# Editing a nanobody against a Pseudomonas aeruginosa protein

The target is a colicin immunity domain-containing protein from Pseudomonas aeruginosa.

Target sequence: MSKAMVDLAKQLVESKIGGSEFASKFFSQWRAERASGQLRGDDKNLGSCLSELFSLADSCVDGERVNQSDLTEVELRAEVKSTLARFKYI

Starting nanobody, numbered sequentially rather than by an antibody scheme: EVQLVESGGGTVQPGGSLRLSCEVSGTSVSSNAVGWDRQAPGKQRELVATIYKSGLILYADSVKGRFAISRDKDKNTVYLEMNNLKPEDTAVYYCDVEYFGGPGRRYVISWGQGTQVTVSS

Co-folded model of the target and the binder:
């Protein structure tokens, strides 16, 4: 696992990208790292952070909520900021 | 235990259509990222399509506009509608689920046994 997805999350927090762009780019990067075998690693802090970011990216919706776990862009940015701070990336 | 069973493969002519199905047990198709990979003879496994919990769908460029992924929460089933099939689509198609589980909540991919799709004249 690389810090590229953490860097994307920082861009979301800094309002450089929106929630939809964050989710699309996050999963595109995840698929690339899956294909290259980079998702392996022993960095437990990074791994736990990316696990939570995966769930948050997968909770962002455009429009009406379908699931109770769905997040608006404002809610997503707040949750991602909280997650990065807890794992000491900001 | 997560189990995935693919069906719907077969042999078709170029330009033909097939619908693949994947019955999932042990987890929900609406709570995880689910999708399809394929592996042609002598090639690396390729990501074809993924539908995420949020409803976001990503396709490989080679299938975009021809394939459509969907899911049915009630049947806990993932589908792949394949249209305008080409010889290069010939592969074993695997259903997959990506999740975080087990000790330390590690990233895991589970695959089915696969279903053969052959596109030949």
């Amino acid at each position: 696992m690389s810090k590229a997805m953490v860097d994307l999350a920082k861009q979301l927090v800094e309002s450089k990208i929106g929630g939809s762009e964050f989710a699309s780019k996050f999963f595109s990067q995840w698929r690339a790292e899956r294909a290259s075998g980079q998702l392996r690693g022993d960095d437990k802090n990074l791994g736990s952070c990316l696990s939570e970011l995966f769930s948050l990216a997968d909770s962002c919706v455009d429009g009406e909520r379908v699931n109770q776990s769905d997040l608006t862009e404002v809610e997503l940015r707040a949750e991602v900021k909280s997650t990065l701070a807890r794992f000491k990336y900001i | 235990e997560v189990q995935l069973v693919e069906s719907g493969g077969g042999t078709v002519q170029p330009g033909g259509s097939l619908r693949l199905s994947c019955e999932v047990s042990g987890t929900s198709v609406s709570s995880n990222a689910v999708g399809w990979d394929r592996q042609a003879p002598g090639k690396q496994r390729e990501l074809v399509a993924t539908i995420y919990k949020s409803g976001l769908i990503l396709y490989a460029d080679s299938v975009k506009g021809r394939f459509a992924i969907s899911r049915d929460k009630d049947k806990n089933t993932v589908y792949l509608e394949m249209n305008n099939l080409k010889p290069e689509d010939t592969a074993v198609y695997y259903c997959d689920v990506e999740y975080f589980g087990g000790p330390g909540r590690r990233y895991v991919i589970s695959w089915g046994q696969g279903t053969q799709v052959t596109v030949s004249s």

All structures and outcomes here come from comparing computed models, and none is measured.

## Round 1: Y52R

Binder Y52, in CDR2, rests against target F27. Is Y52R a good or bad idea for binding?

Prediction: A bad idea; binding drops sharply. The variant has no reliable pose, perhaps because arginine replaces a favorable pairing of aromatic rings. The starting design remains the baseline, the best design so far.

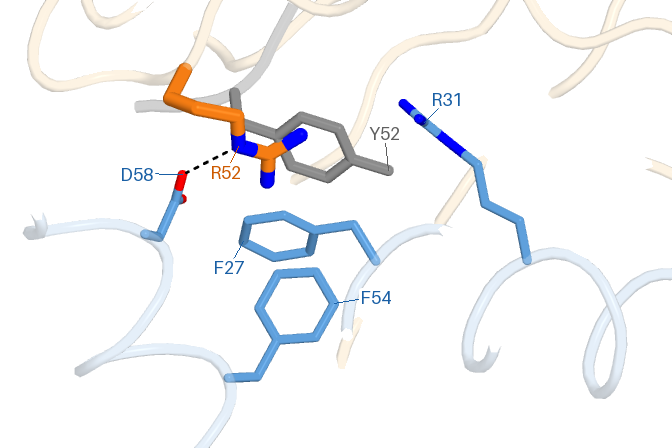
Y52R near target F27, R31, F54 and D58, with the old side chain gray, the new one orange and target residues blue. Only one of the repeated predictions is pictured each time, with dashes for its possible hydrogen bonds; the description keeps to bonds found in a majority of the models.

## Round 2: K53T

Binder K53, in CDR2, lies against target D58, hydrogen-bonds to it through the backbone, and also bonds to target S59. True or false: K53T and the baseline bind about equally?

Prediction: False; the variant binds worse. Its placement is uncertain, but threonine may be too short to reach S59.

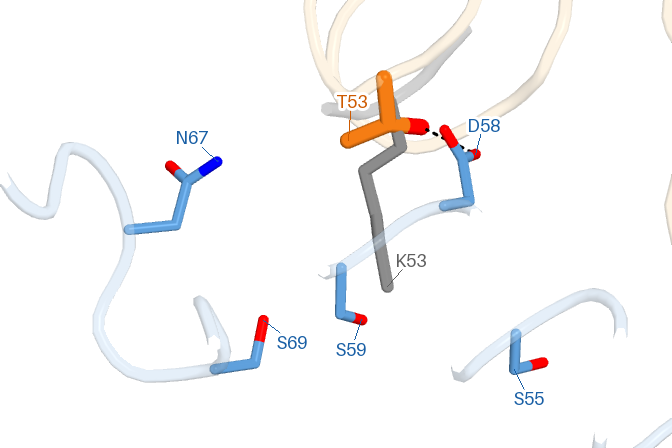
K53T near target D58, S59 and S69.

## Round 3: I109E

Binder I109, in CDR3, touches target R34. Should I109E be adopted?

Prediction: No; it seems to undermine binding. No dependable pose emerges. R34 already pairs with binder D37, D96 and E98, so another acid may crowd like charges while removing a nonpolar contact.

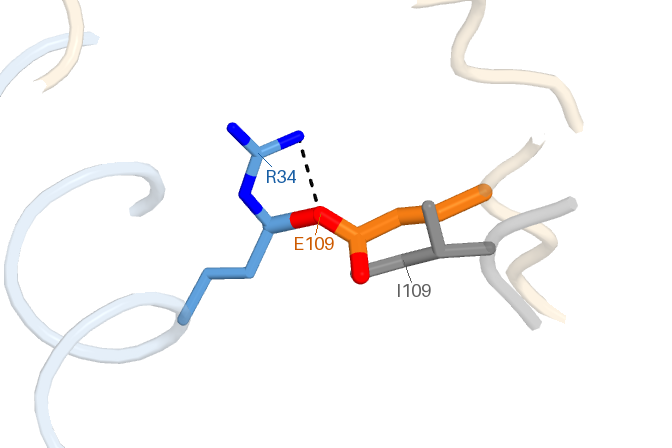
I109E beside target R34.

## Round 4: L58S

Binder L58, in CDR2, sits against target F27 and R31. How does the L58S variant compare with the baseline?

Prediction: It binds more weakly. The arrangement of the complex is unclear; small, polar serine probably cannot cover the surface that leucine does.

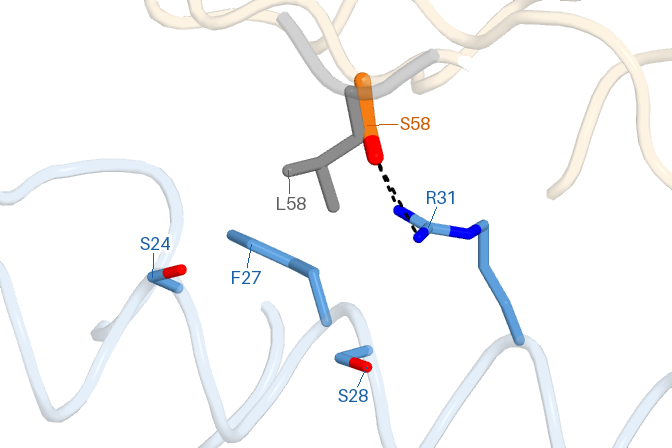
L58S near target F27 and R31.

## Round 5: Y107M

Binder Y107, in CDR3, contacts target W30 and L39. Is Y107M an improvement?

Prediction: Yes, binding improves, and this becomes the baseline. M107 nestles against target W30, S51 and F54, and its backbone hydrogen-bonds to S51. Binder A33, F100 and R106 gain contacts with target F54, E52 and G47, respectively, although binder S54 loses some contact with target D58 and F100 leaves W30. Flexible methionine may let the loop settle closer to the target's helices.

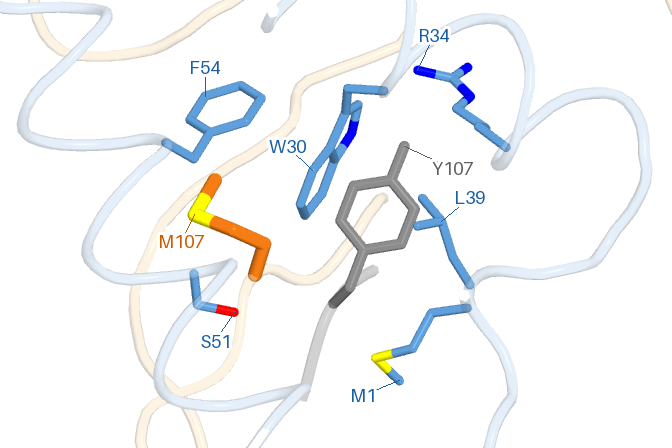
Y107M among target W30, L39, S51 and F54.

## Round 6: D96E

Binder D96, in CDR3, forms a salt bridge with target R34. Is D96E a good or bad idea?

Prediction: Neither, really; binding holds steady and the baseline keeps D96. Glutamate makes the same bridge, suggesting that the acid's length matters little.

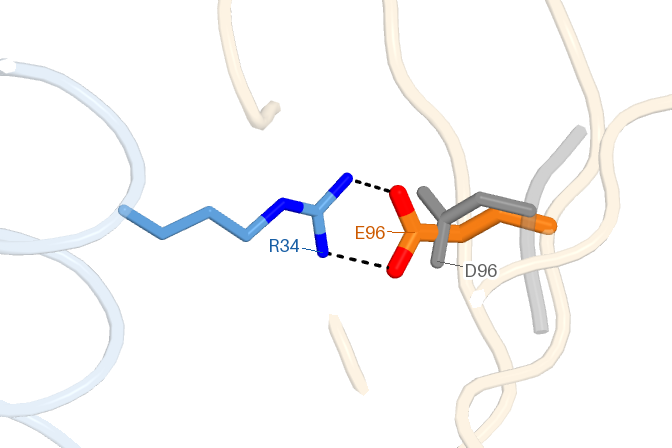
D96E beside target R34.

## Round 7: S54Q

The backbone of binder S54, in CDR2, hydrogen-bonds to target D58. True or false: S54Q leaves binding about the same?

Prediction: False; the variant binds better and becomes the baseline. Q54 keeps that bond, adds one between the two backbones, and leans on D58. A longer, neutral polar side chain may help seat this turn.

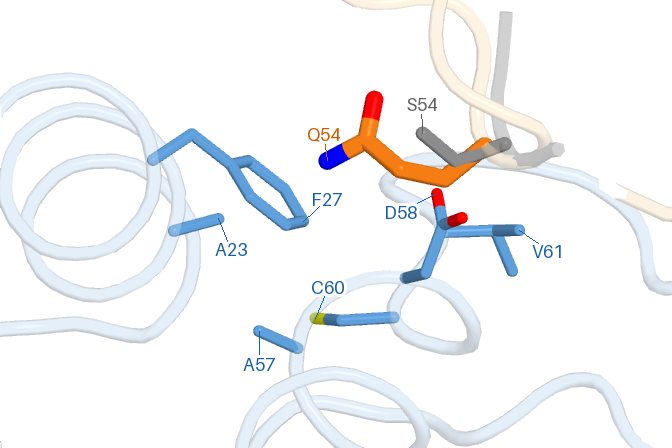
S54Q near target F27, A57, D58 and C60.

## Round 8: A33P

Binder A33, in CDR1, touches target F54. Should A33P be carried forward?

Prediction: No; it seems to weaken binding severely. Proline still touches F54, but binder L47 loses contact with target A35, and binder R106 loses its hydrogen bond to target G47. Proline's constrained backbone may shift how the nanobody sits.

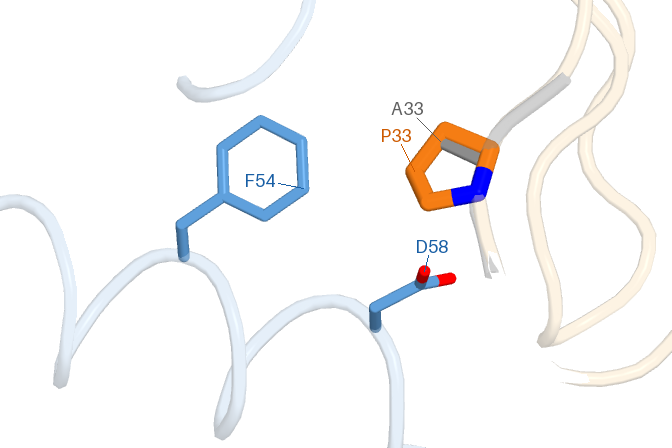
A33P near target F54 and D58.

## Round 9: Q54H

Binder Q54 rests on target D58 and bonds to it through the backbone. How does the Q54H variant bind relative to the baseline?

Prediction: Much more weakly. Histidine touches D58 and bonds to that residue's backbone, but the bonds from its own backbone disappear, and binder L47 leaves target A35. The rigid ring may push the turn out of position.

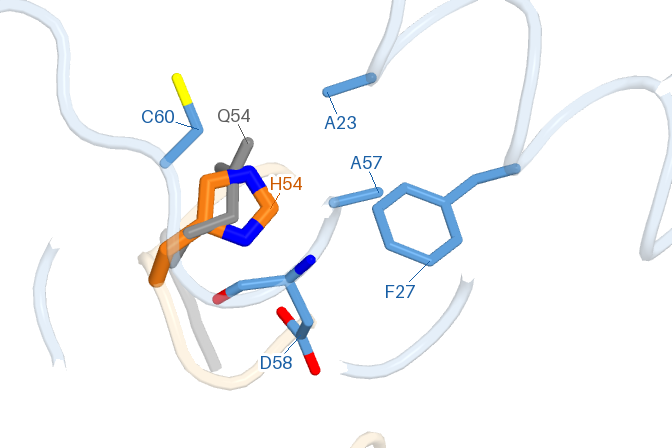
Q54H near target F27, A57 and D58.

## Round 10: Y59D

Binder Y59, in CDR2, only grazes target R31. Does Y59D improve on the baseline?

Prediction: No, it is on par, so Y59 stays. Aspartate is just as peripheral, probably too poorly placed to benefit from the arginine's charge.

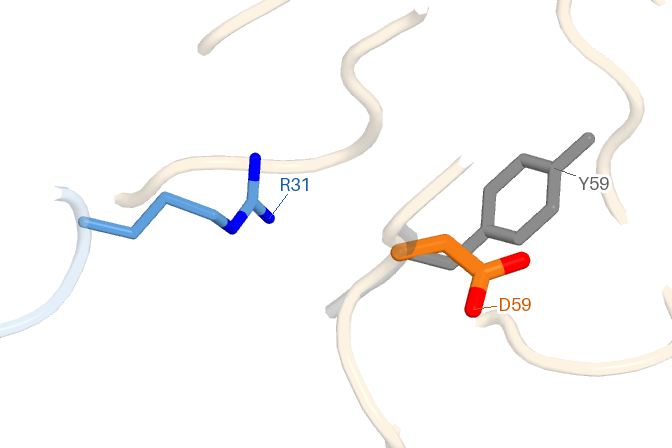
Y59D near target R31.

## Round 11: Q54D

Binder Q54 is a neutral residue bonded to target D58. Good idea or bad idea: Q54D?

Prediction: Bad idea; binding falls steeply. The variant cannot be placed with confidence, plausibly because the two aspartates repel.

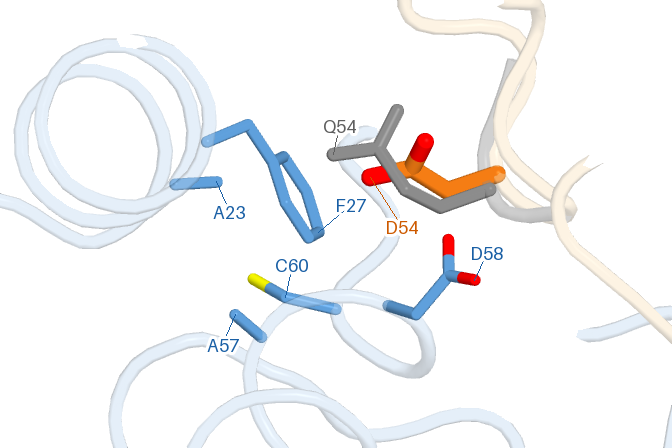
Q54D laid onto the earlier design's pose, near target A57, D58 and C60.

## Round 12: T50Y

Binder T50, in CDR2, hydrogen-bonds to target R31. True or false: T50Y binds about as well as the baseline?

Prediction: False; it binds far worse. Tyrosine lies against R31 without the bond. Binder L47 loses target R34 and A35, and binder E98 loses target F54, though CDR3 gains contacts elsewhere. The bulky ring may wedge the framework away from the target.

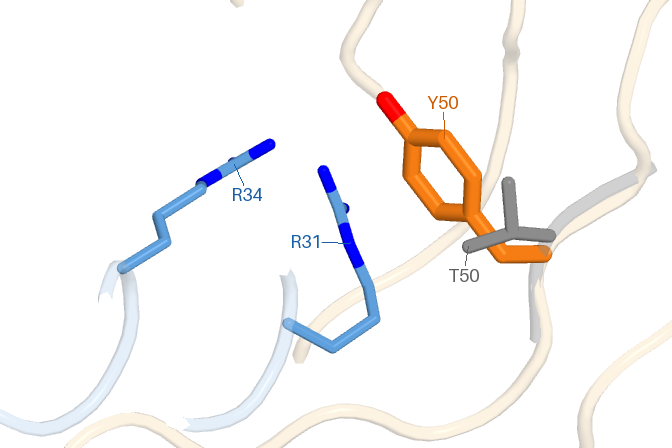
T50Y beside target R31 and R34.

## Round 13: Q54L

Binder Q54 meets target D58 through both packing and hydrogen bonds. Should Q54L join the design?

Prediction: No; it seems to undermine binding badly. Leucine touches target D58, S59, C60 and V61, but the hydrogen bonds vanish. Broader contact apparently cannot replace them.

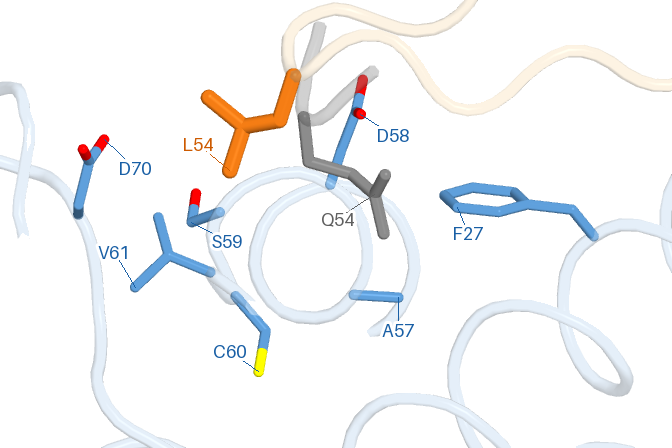
Q54L among target D58, S59, C60 and V61.

## Round 14: R105E

Binder R105, in CDR3, just brushes target S51. How does R105E compare with the baseline?

Prediction: It binds about as well, and R105 stays. Glutamate skims target S48 and S51. Binder F100 gains target S55, and binder R106 moves its hydrogen bond from target G47 to L39. Such light contact at position 105 may explain why reversing its charge is tolerated.

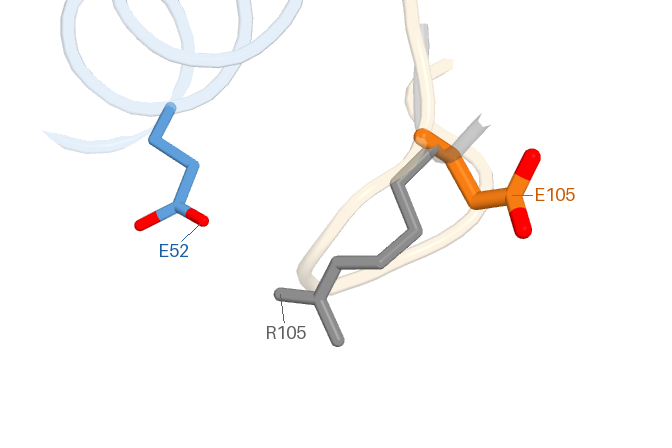
R105E near target E52.

## Round 15: D96V

Binder D96 still has its salt bridge to target R34. Is D96V an improvement?

Prediction: Yes, binding improves, making this the baseline. Valine hardly reaches R34, while binder F100 gains target S55 and binder E98 loses target F54. These contacts do not clearly explain the gain. Since binder D37 and E98 also pair with R34, removing an acid might ease charge crowding or the cost of burial.

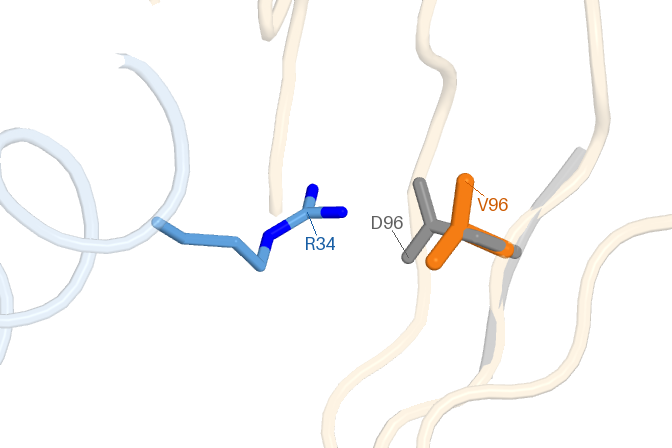
D96V beside target R34.

## Round 16: M107Y

Binder M107 fits against target W30, S51 and F54, with a backbone bond to S51. Is restoring tyrosine with M107Y a good or bad idea?

Prediction: A bad idea; binding drops greatly, so M107 stays. Tyrosine bonds to W30 and touches it and target L39, but gives up S51 and F54. The contacts that binder A33, F100 and R106 gained in round 5 disappear, although F100 picks up F54. This supports the idea that methionine helps seat the surrounding loops.

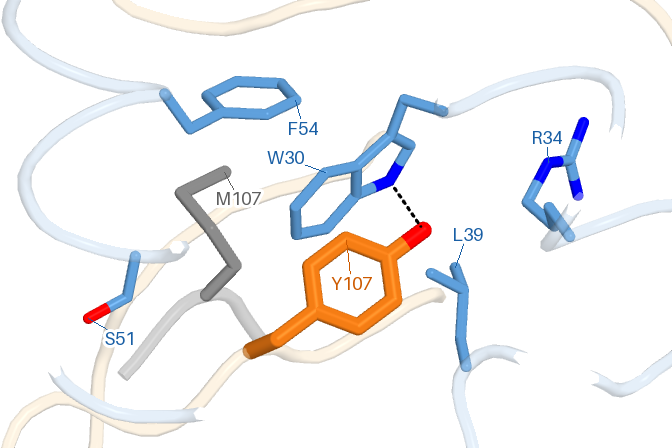
M107Y among target W30, L39, S51 and F54.

## What this target wants from a binder

The best design carries S54Q+D96V+Y107M and is predicted to bind far better than the start, with a confidently modelled interface.

Final sequence: EVQLVESGGGTVQPGGSLRLSCEVSGTSVSSNAVGWDRQAPGKQRELVATIYKQGLILYADSVKGRFAISRDKDKNTVYLEMNNLKPEDTAVYYCVVEYFGGPGRRMVISWGQGTQVTVSS

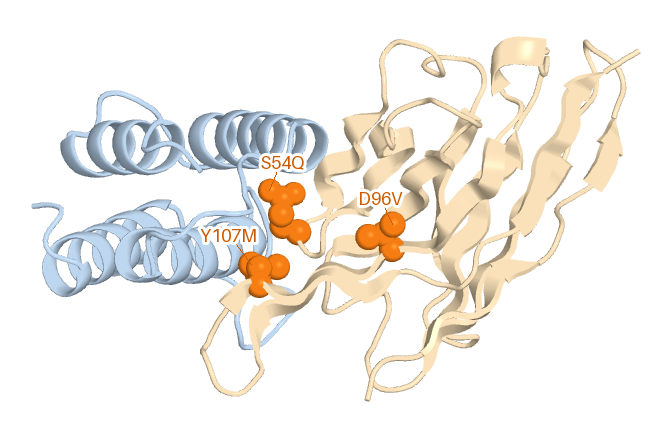
The final complex, with the target pale blue, the binder pale orange and the S54Q+D96V+Y107M side chains as orange spheres.

The predictions favor covering the target's aromatic residues with well-fitting, largely nonpolar side chains: binder Y52 and L58 against target F27, and flexible M107 against target W30 and F54. At target D58, they favor backbone hydrogen bonds from binder K53 and Q54, with glutamine the best residue tried at position 54.

Target R31 appears to suit the small, hydrogen-bonding binder T50. Around target R34, the favored binder keeps the D37 and E98 salt bridges and has nonpolar residues at 96 and 109. Binder positions 59 and 105 tolerate an acid without benefit.

In the binder, the predictions argue against proline at 33, tyrosine at 50 or 107, arginine at 52, small polar replacements at 53 or 58, extra acids near target R34, and histidine, aspartate or leucine at 54.